Side-chain replacements in a minibinder against ribosomal protein uS10

The starting design is an 87-residue, three-helix minibinder against bacterial small ribosomal subunit protein uS10. All structures and changes in binding here are computed, not measured.

Target: MMQQNIRIRLKAFDHRTLDLSAKEIVSTAKRTGATVIGPVPLPTRIEKFTVNRSPHVDKKSREQFEIRTFKRVLDIVQPTPQTVDALMKLDLSAGVDVQIQVLG

Starting design: QEYPELSEEVREKIEEFFRSYREGRKEFMEYVDSGDVDPDEAEERYERLLDEWVSEVMKLVEEGKAEIGEEAFNEVNEDIQDRILEQ

Modelled complex:
């Protein structure tokens, strides 16, 4: 009987809350008897913005901003029904985006 | 000697997995540090590493359970999970 593994992708603007959420997911999976690979960091996404404040462009009127998105991925191997149920009830920190993929 | 309840064969597979996991993570970090990396390509590469590691873990878990039973192996597995997290 083939077991369906789960890949979980996490992203957030704050790497500290991201890592805490990842640890909570790992702990939940361990308590239900599943095996976890990861969490492993993916490259941080950096988006940069330049804004001109003057109709006459010069160096002093330009402002630069950046937004960093931190990313983690982990796989849950051989999840039990209890594993899936516990993960669905998990209350993770605000600002952490969780994407769950059932692998086939 | 860790995991004395397991055969030398299975213990060697566990240590081979950890060498693969540690080296693969090091290789990936060096790849990322090499310069501007296409984020989509990096994610695909890491997903392939994850697939390989999952395959290795499923094999060693199956063999370990076959040797000492599921209940006894669960304690070994908890230690393996702690070691994975520490990497």
């Amino acid at each position: 009987m083939m077991q369906q593994n789960i890949r979980i992708r996490l992203k957030a603007f704050d790497h500290r809350t991201l890592d805490l959420s990842a640890k909570e997911i790992v702990s939940t999976a361990k308590r239900t008897g599943a095996t976890v690979i990861g969490p492993v960091p993916l490259p941080t996404r950096i988006e940069k913005f330049t804004v001109n404040r003057s109709p006459h462009v010069d160096k002093k009127s330009r402002e630069q901003f950046e937004i960093r998105t931190f990313k983690r991925v982990l796989d849950i191997v051989q999840p039990t029904p209890q594993t899936v149920d516990a993960l669905m009830k998990l209350d993770l920190s605000a600002g952490v985006d969780v994407q769950i993929q059932v692998l086939g | 000697q860790e995991y004395p309840e397991l055969s030398e064969e299975v213990r060697e597979k566990i240590e081979e997995f950890f060498r693969s996991y540690r080296e693969g993570r090091k290789e990936f970090m060096e790849y990322v540090d090499s310069g501007d990396v296409d984020p989509d390509e990096a994610e695909e590469r890491y997903e392939r590493l994850l697939d390989e590691w999952v395959s290795e873990v499923m094999k060693l878990v199956e063999e370990g359970k076959a040797e000492i039973g599921e209940e006894a192996f669960n304690e070994v597995n908890e230690d393996i999970q702690d070691r994975i997290l520490e990497q």

Binder helix 1 lies along the target's G38–P43 loop. Helix 2 crosses the target's strands, covering I37, V73 and V77 and forming salt bridges with R7, R9 and K71. Helix 3 meets target K30 and T35. This design is the first running best, and each candidate is built from and compared with the running best.

The first candidate, E16D+V54A+E78Q, is expected to help greatly. In helix 2, V54 packed on target D75 and V77, which alanine only grazes. Binder positions 16 and 78 make no steady contact before or after, while binder Y21 gains packing on target I37. The smaller side chain may let the helices settle better, though no replacement is isolated. All three carry forward.

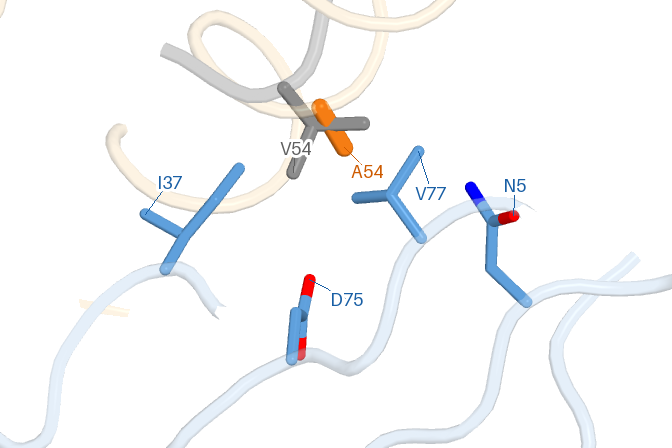
V54A, with the old side chain gray, the new one orange, and target N5, I37, D75 and V77 blue. Only one of the repeated predictions is pictured each time, with dashes for its possible hydrogen bonds; the discussion ignores those that don't recur across predictions.

A42F+N77E is expected to hurt badly, and no reliable pose emerges. Binder A42 rested on target P43, and N77 hydrogen-bonded to target T35. A bulky ring or a longer, charged side chain could disturb either fit.

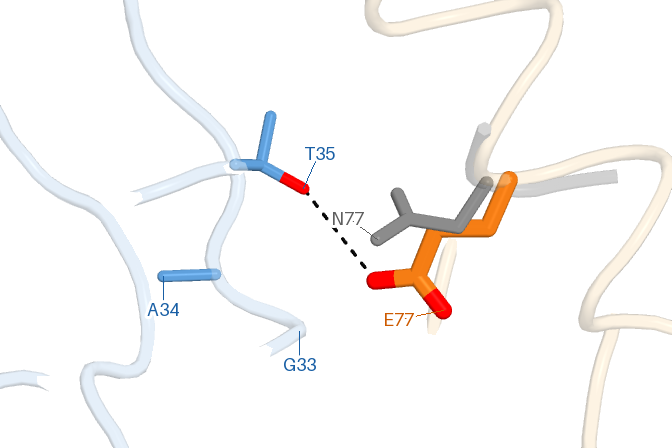
N77E beside target G33, A34 and T35.

With Q1E+R11E+N77M, the expected harm is also large, and the placement is uncertain. Binder Q1 and R11 had no steady target contact, so suspicion falls on methionine, a poor substitute for the amide that bonded to target T35.

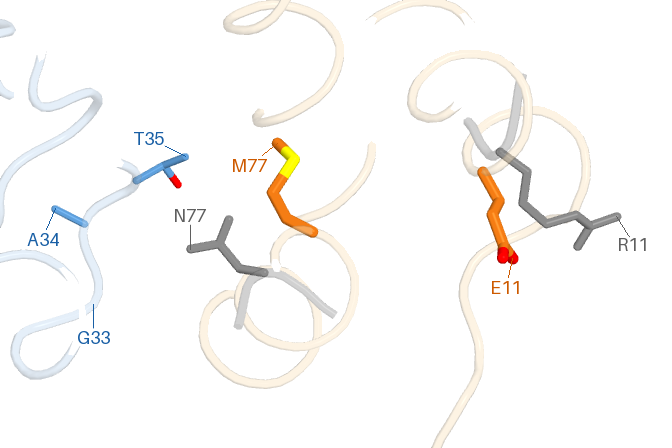
N77M and R11E, laid onto the earlier pose, with target G33, A34 and T35.

E43V+D51W+Q81L is expected to hurt severely, leaving no dependable pose. Binder E43 paired with target R9 and K71, D51 paired with target R7, and Q81 lay against target K30 and T35. Hydrophobic replacements cannot keep those salt bridges, a plausible cause.

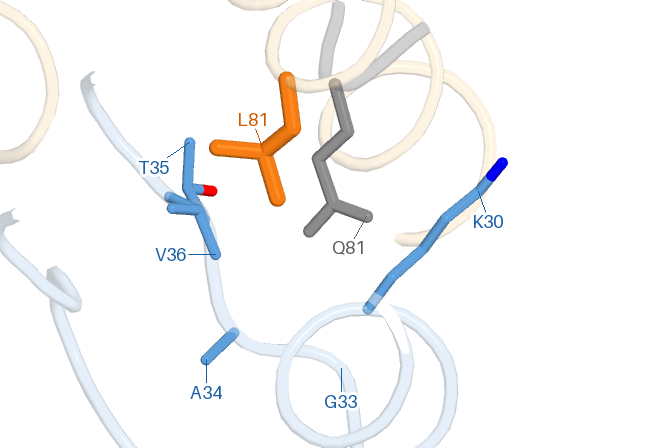
Q81L, laid onto the earlier pose, near target K30, T35 and V36.

V37I+A54F+M58L is expected to hurt a great deal, with the complex left undefined. All three original residues touched lightly: V37 at target P43, and A54 and M58 around target N5 and V77. Phenylalanine may be too large for the space at 54.

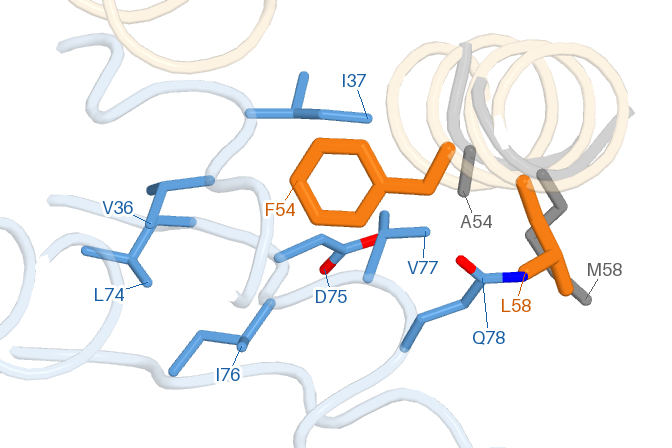
A54F and M58L, laid onto the earlier pose, near target I37, D75, V77 and Q78.

For R25Q+N77E+L85K, the expectation is serious harm and no trustworthy pose. Binder R25 packed on target V40, and L85 on target V26. Replacing N77 again disturbs the partner of target T35, although the other changes could contribute.

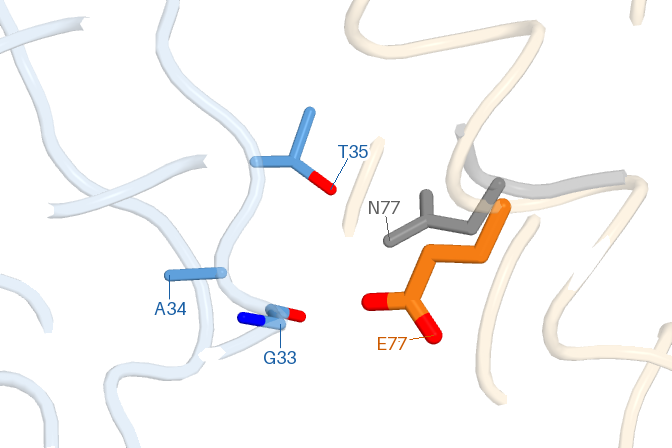
N77E, laid onto the earlier pose, beside target G33, A34 and T35.

A42V+E43V+Y46P is expected to hurt heavily, and its position on the target is unresolved. Binder A42 touched target P43, and Y46 covered target V40, L42 and V73. Proline probably disrupts helix 2, while valine at 43 removes the charge facing target R9 and K71.

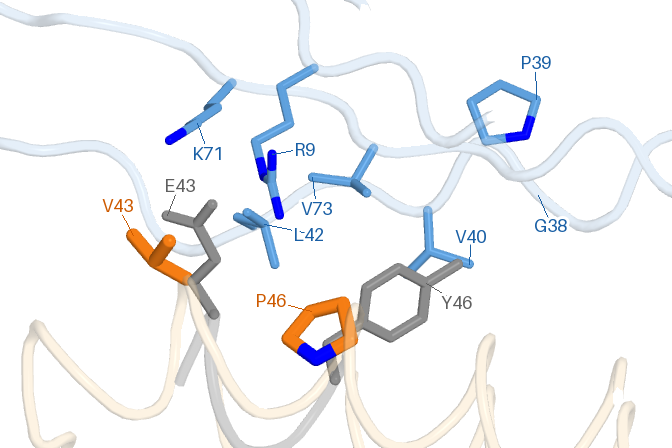
Y46P and E43V, laid onto the earlier pose, near target R9, V40, L42, K71 and V73.

W53F+V76I+Q81R is expected to hurt sharply, with no credible pose. Binder W53 packed on target I37, Q81 lay on target K30 and T35, and V76 had no steady contact. The smaller ring may cover I37 less well.

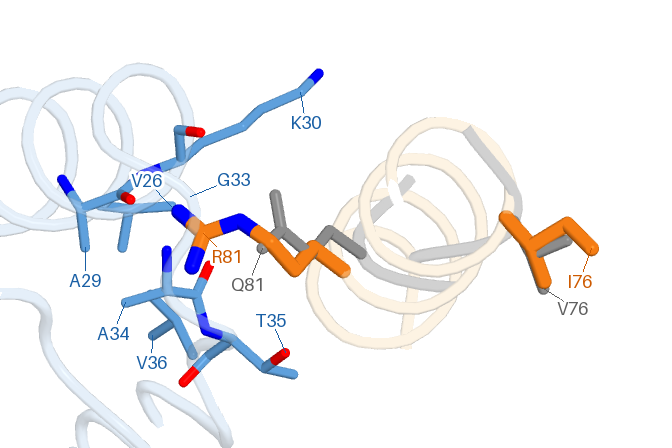
Q81R and V76I, laid onto the earlier pose, with target K30, A34 and T35.

D40V+L50Y+Q81K is likewise expected to hurt greatly, and no clear pose forms. Valine cannot keep binder D40's salt bridge to target R45. Tyrosine may crowd the patch L50 filled among target R7, I37, V73 and D75, and lysine brings positive charge near target K30.

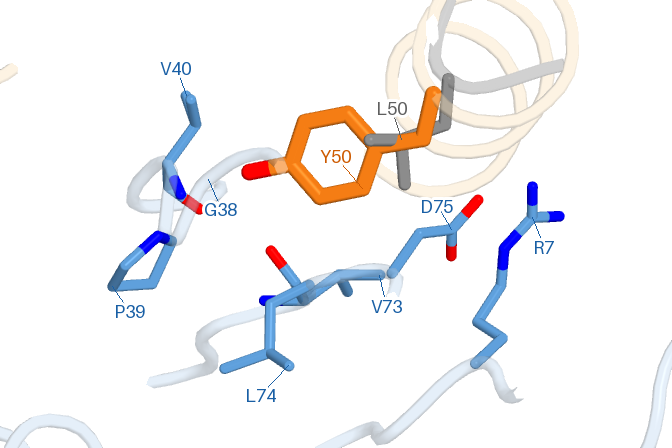
L50Y, laid onto the earlier pose, near target R7, V40, V73 and D75.

V61K+Q81R is expected to help. Binder position 61 trades packing on target Q78 for a hydrogen bond to target T35. Arginine at 81 goes beyond glutamine's packing to bond with the backbone of target K30 and A34. Long hydrogen-bond donors appear to suit this exposed edge, even though binder L50 and V57 lose some packing. Both carry forward, and Q81R's earlier setback probably depended on its companions.

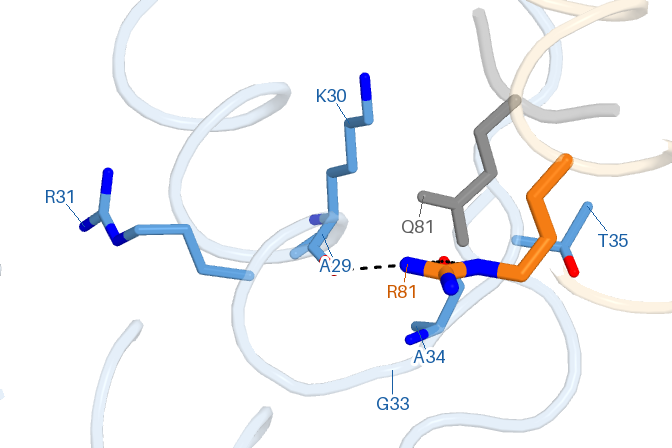
Q81R among target K30, G33, A34 and T35.

Y21I+A42I is expected to hurt considerably, leaving the pose in doubt. Binder Y21 lay on target I37, and A42 on target P43. Isoleucine lacks tyrosine's reach and hydroxyl, and its branching may fit poorly at 42.

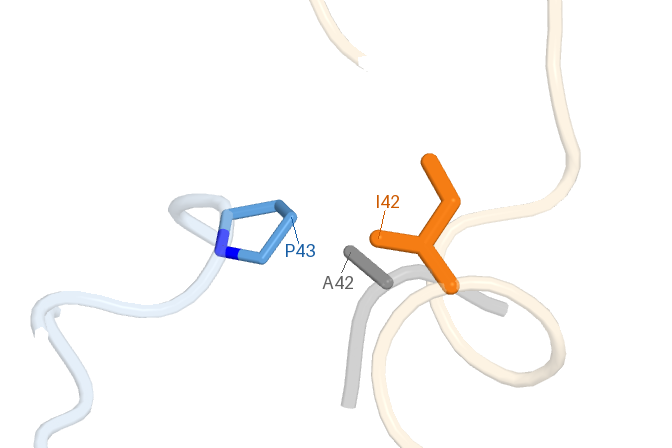
A42I beside target P43.

Much harm is expected from A42I+L50F+D51E. Binder I42 still touches target P43, and F50 spreads onto target V40, V73 and L74 while leaving R7. However, E51 loses aspartate's salt bridge to target R7, and binder D40 loses its bridge to target R45. The added packing apparently does not compensate.

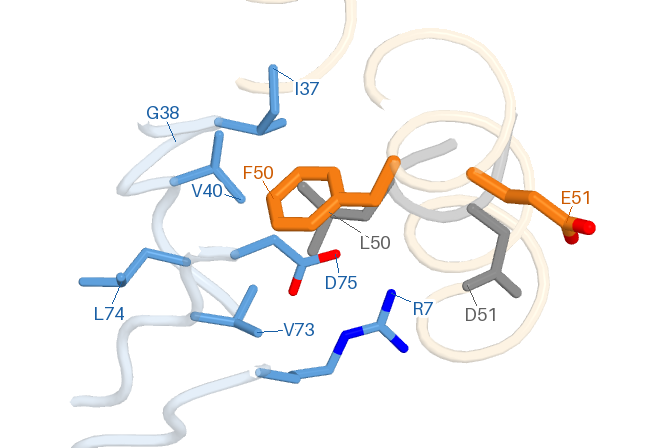
L50F and D51E near target R7, I37, V40, V73 and D75.

E43V+A54V+K61V is expected to hurt badly, without a convincing pose. It reverses two adopted replacements, adding bulk near target D75 and V77 and removing binder K61's bond to target T35. It also gives up the salt bridges to target R9 and K71.

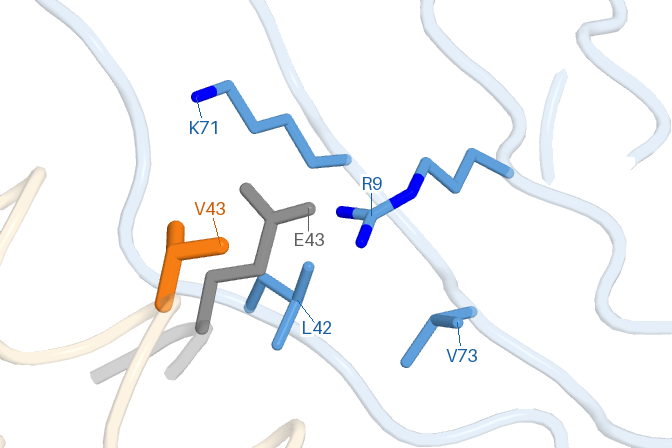
E43V near target R9, L42, K71 and V73.

R25M+A54V+V57T is expected to hurt substantially. Yet light touches become firmer packing: binder M25 on target V40, V54 on target D75 and V77, and T57 on target T35 and V77. Binder E43 and E47 lose packing on target K71 and R7, respectively, so valine at 54 may shift the helix, but the contacts do not clearly explain the result.

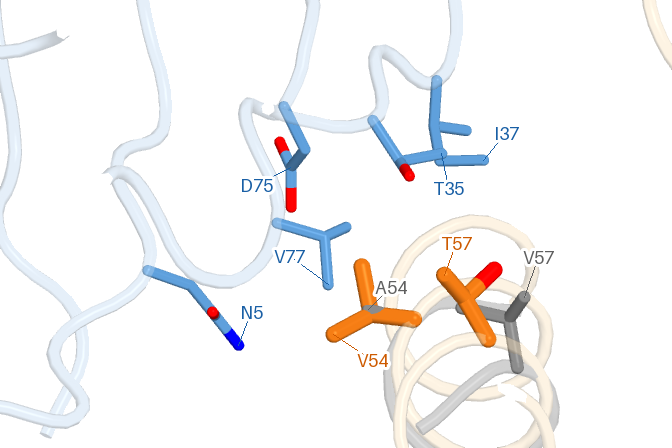
A54V and V57T near target T35, I37, D75 and V77.

F18W+Y46A+V76I is expected to help. Binder F18 had no steady contact, whereas tryptophan reaches target T35 and I37. Alanine at 46 only brushes target V40, L42 and V73, where tyrosine packed, and position 76 stays clear of the target. Binder F17 gains target I37, and Y21 and R25 bond to the backbone of target G38 and P39, though binder D40 loses its salt bridge. A larger ring and a smaller side chain may together seat helix 1 better. All three carry forward.

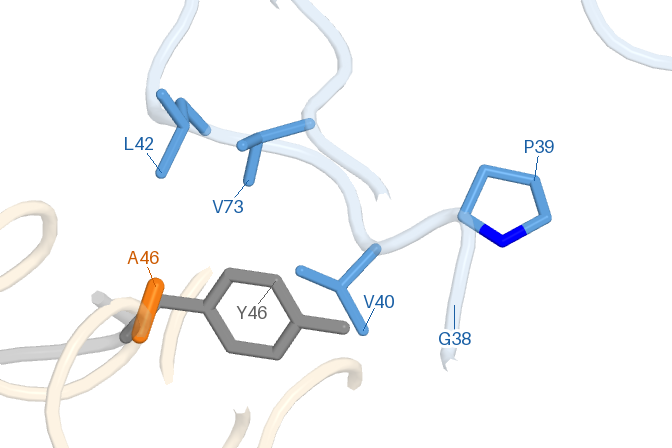
Y46A near target V40, L42 and V73.

F28Y+A42K+E47V is expected to make little difference. Binder Y28 keeps phenylalanine's contact with target V40 and adds a backbone hydrogen bond to target P41, while K42 touches target P43 as alanine did. V47 loses glutamate's salt bridge to target R9. Gain and loss may cancel, and the running best stays.

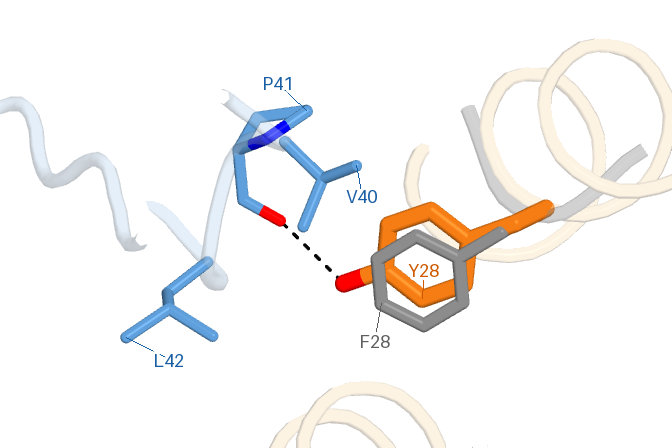
F28Y beside target V40, P41 and L42.

L50Y+D51Q+Q78F is expected to hurt markedly. Binder Y50 adds backbone hydrogen bonds to target V40 and V73, and F78 extends from target K30 onto V26 and V36. But neutral Q51 loses the salt bridge to target R7, and binder E47 switches its bridge from target R9 to R7. Disturbed charge pairing may outweigh the new contacts.

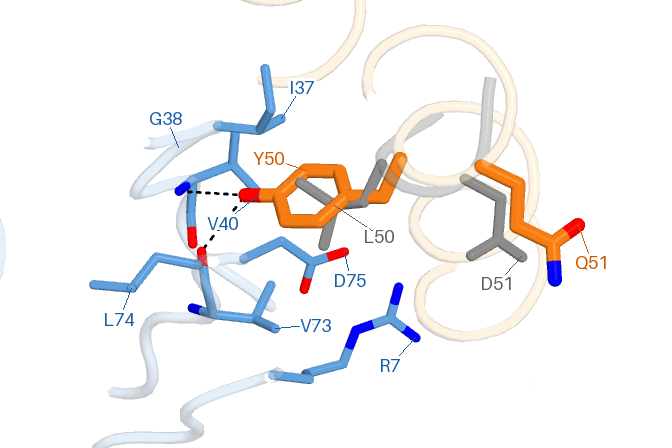
L50Y and D51Q near target R7, V40, V73 and D75.

The overall best is the design reached with F18W+Y46A+V76I, which also carries E16D+V54A+E78Q and V61K+Q81R. It has a confident modelled interface and is predicted to bind far better than the start.

Final design: QEYPELSEEVREKIEDFWRSYREGRKEFMEYVDSGDVDPDEAEERAERLLDEWASEVMKLKEEGKAEIGEEAFNEINQDIRDRILEQ

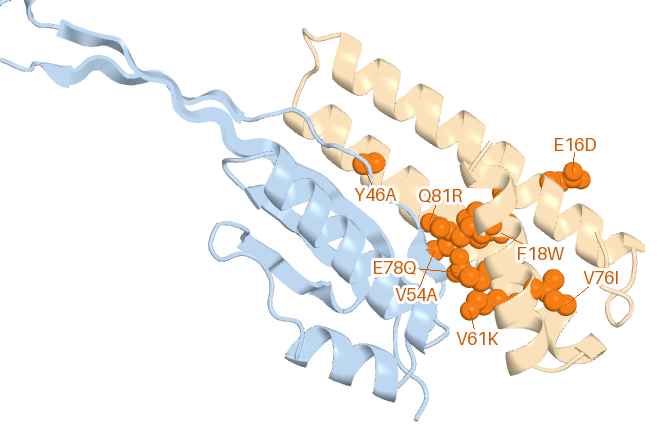
The final complex, target pale blue and binder pale orange, with side chains that differ from the start as orange spheres.

Every candidate combined replacements, so preferences at single positions remain inferences. The predictions favor aromatic cover of target I37 by binder F17, W18 and W53, leucine at 50, and small side chains at 46 and 54. Along the target's G38–P43 loop, they favor backbone hydrogen bonds from binder Y21 and R25, with F28, M29 and V32 packing alongside.

They also favor acidic binder E43 and D51 facing target R9 and R7, while E47 seems more negotiable. Around target T35 and the neighboring backbone, the preferred side chains are the donors K61, N77 and R81, with binder D82 pairing with target K30.

The predictions argue against aromatics at binder position 50, anything larger than alanine at 54, proline in helix 2, and replacing E43, D51 or N77. Larger hydrophobic residues at 42 appeared only in poorer candidates, although flexible lysine was tolerated. Extra packing is not a dependable sign of better predicted binding, especially when it comes with a lost salt bridge to target R7.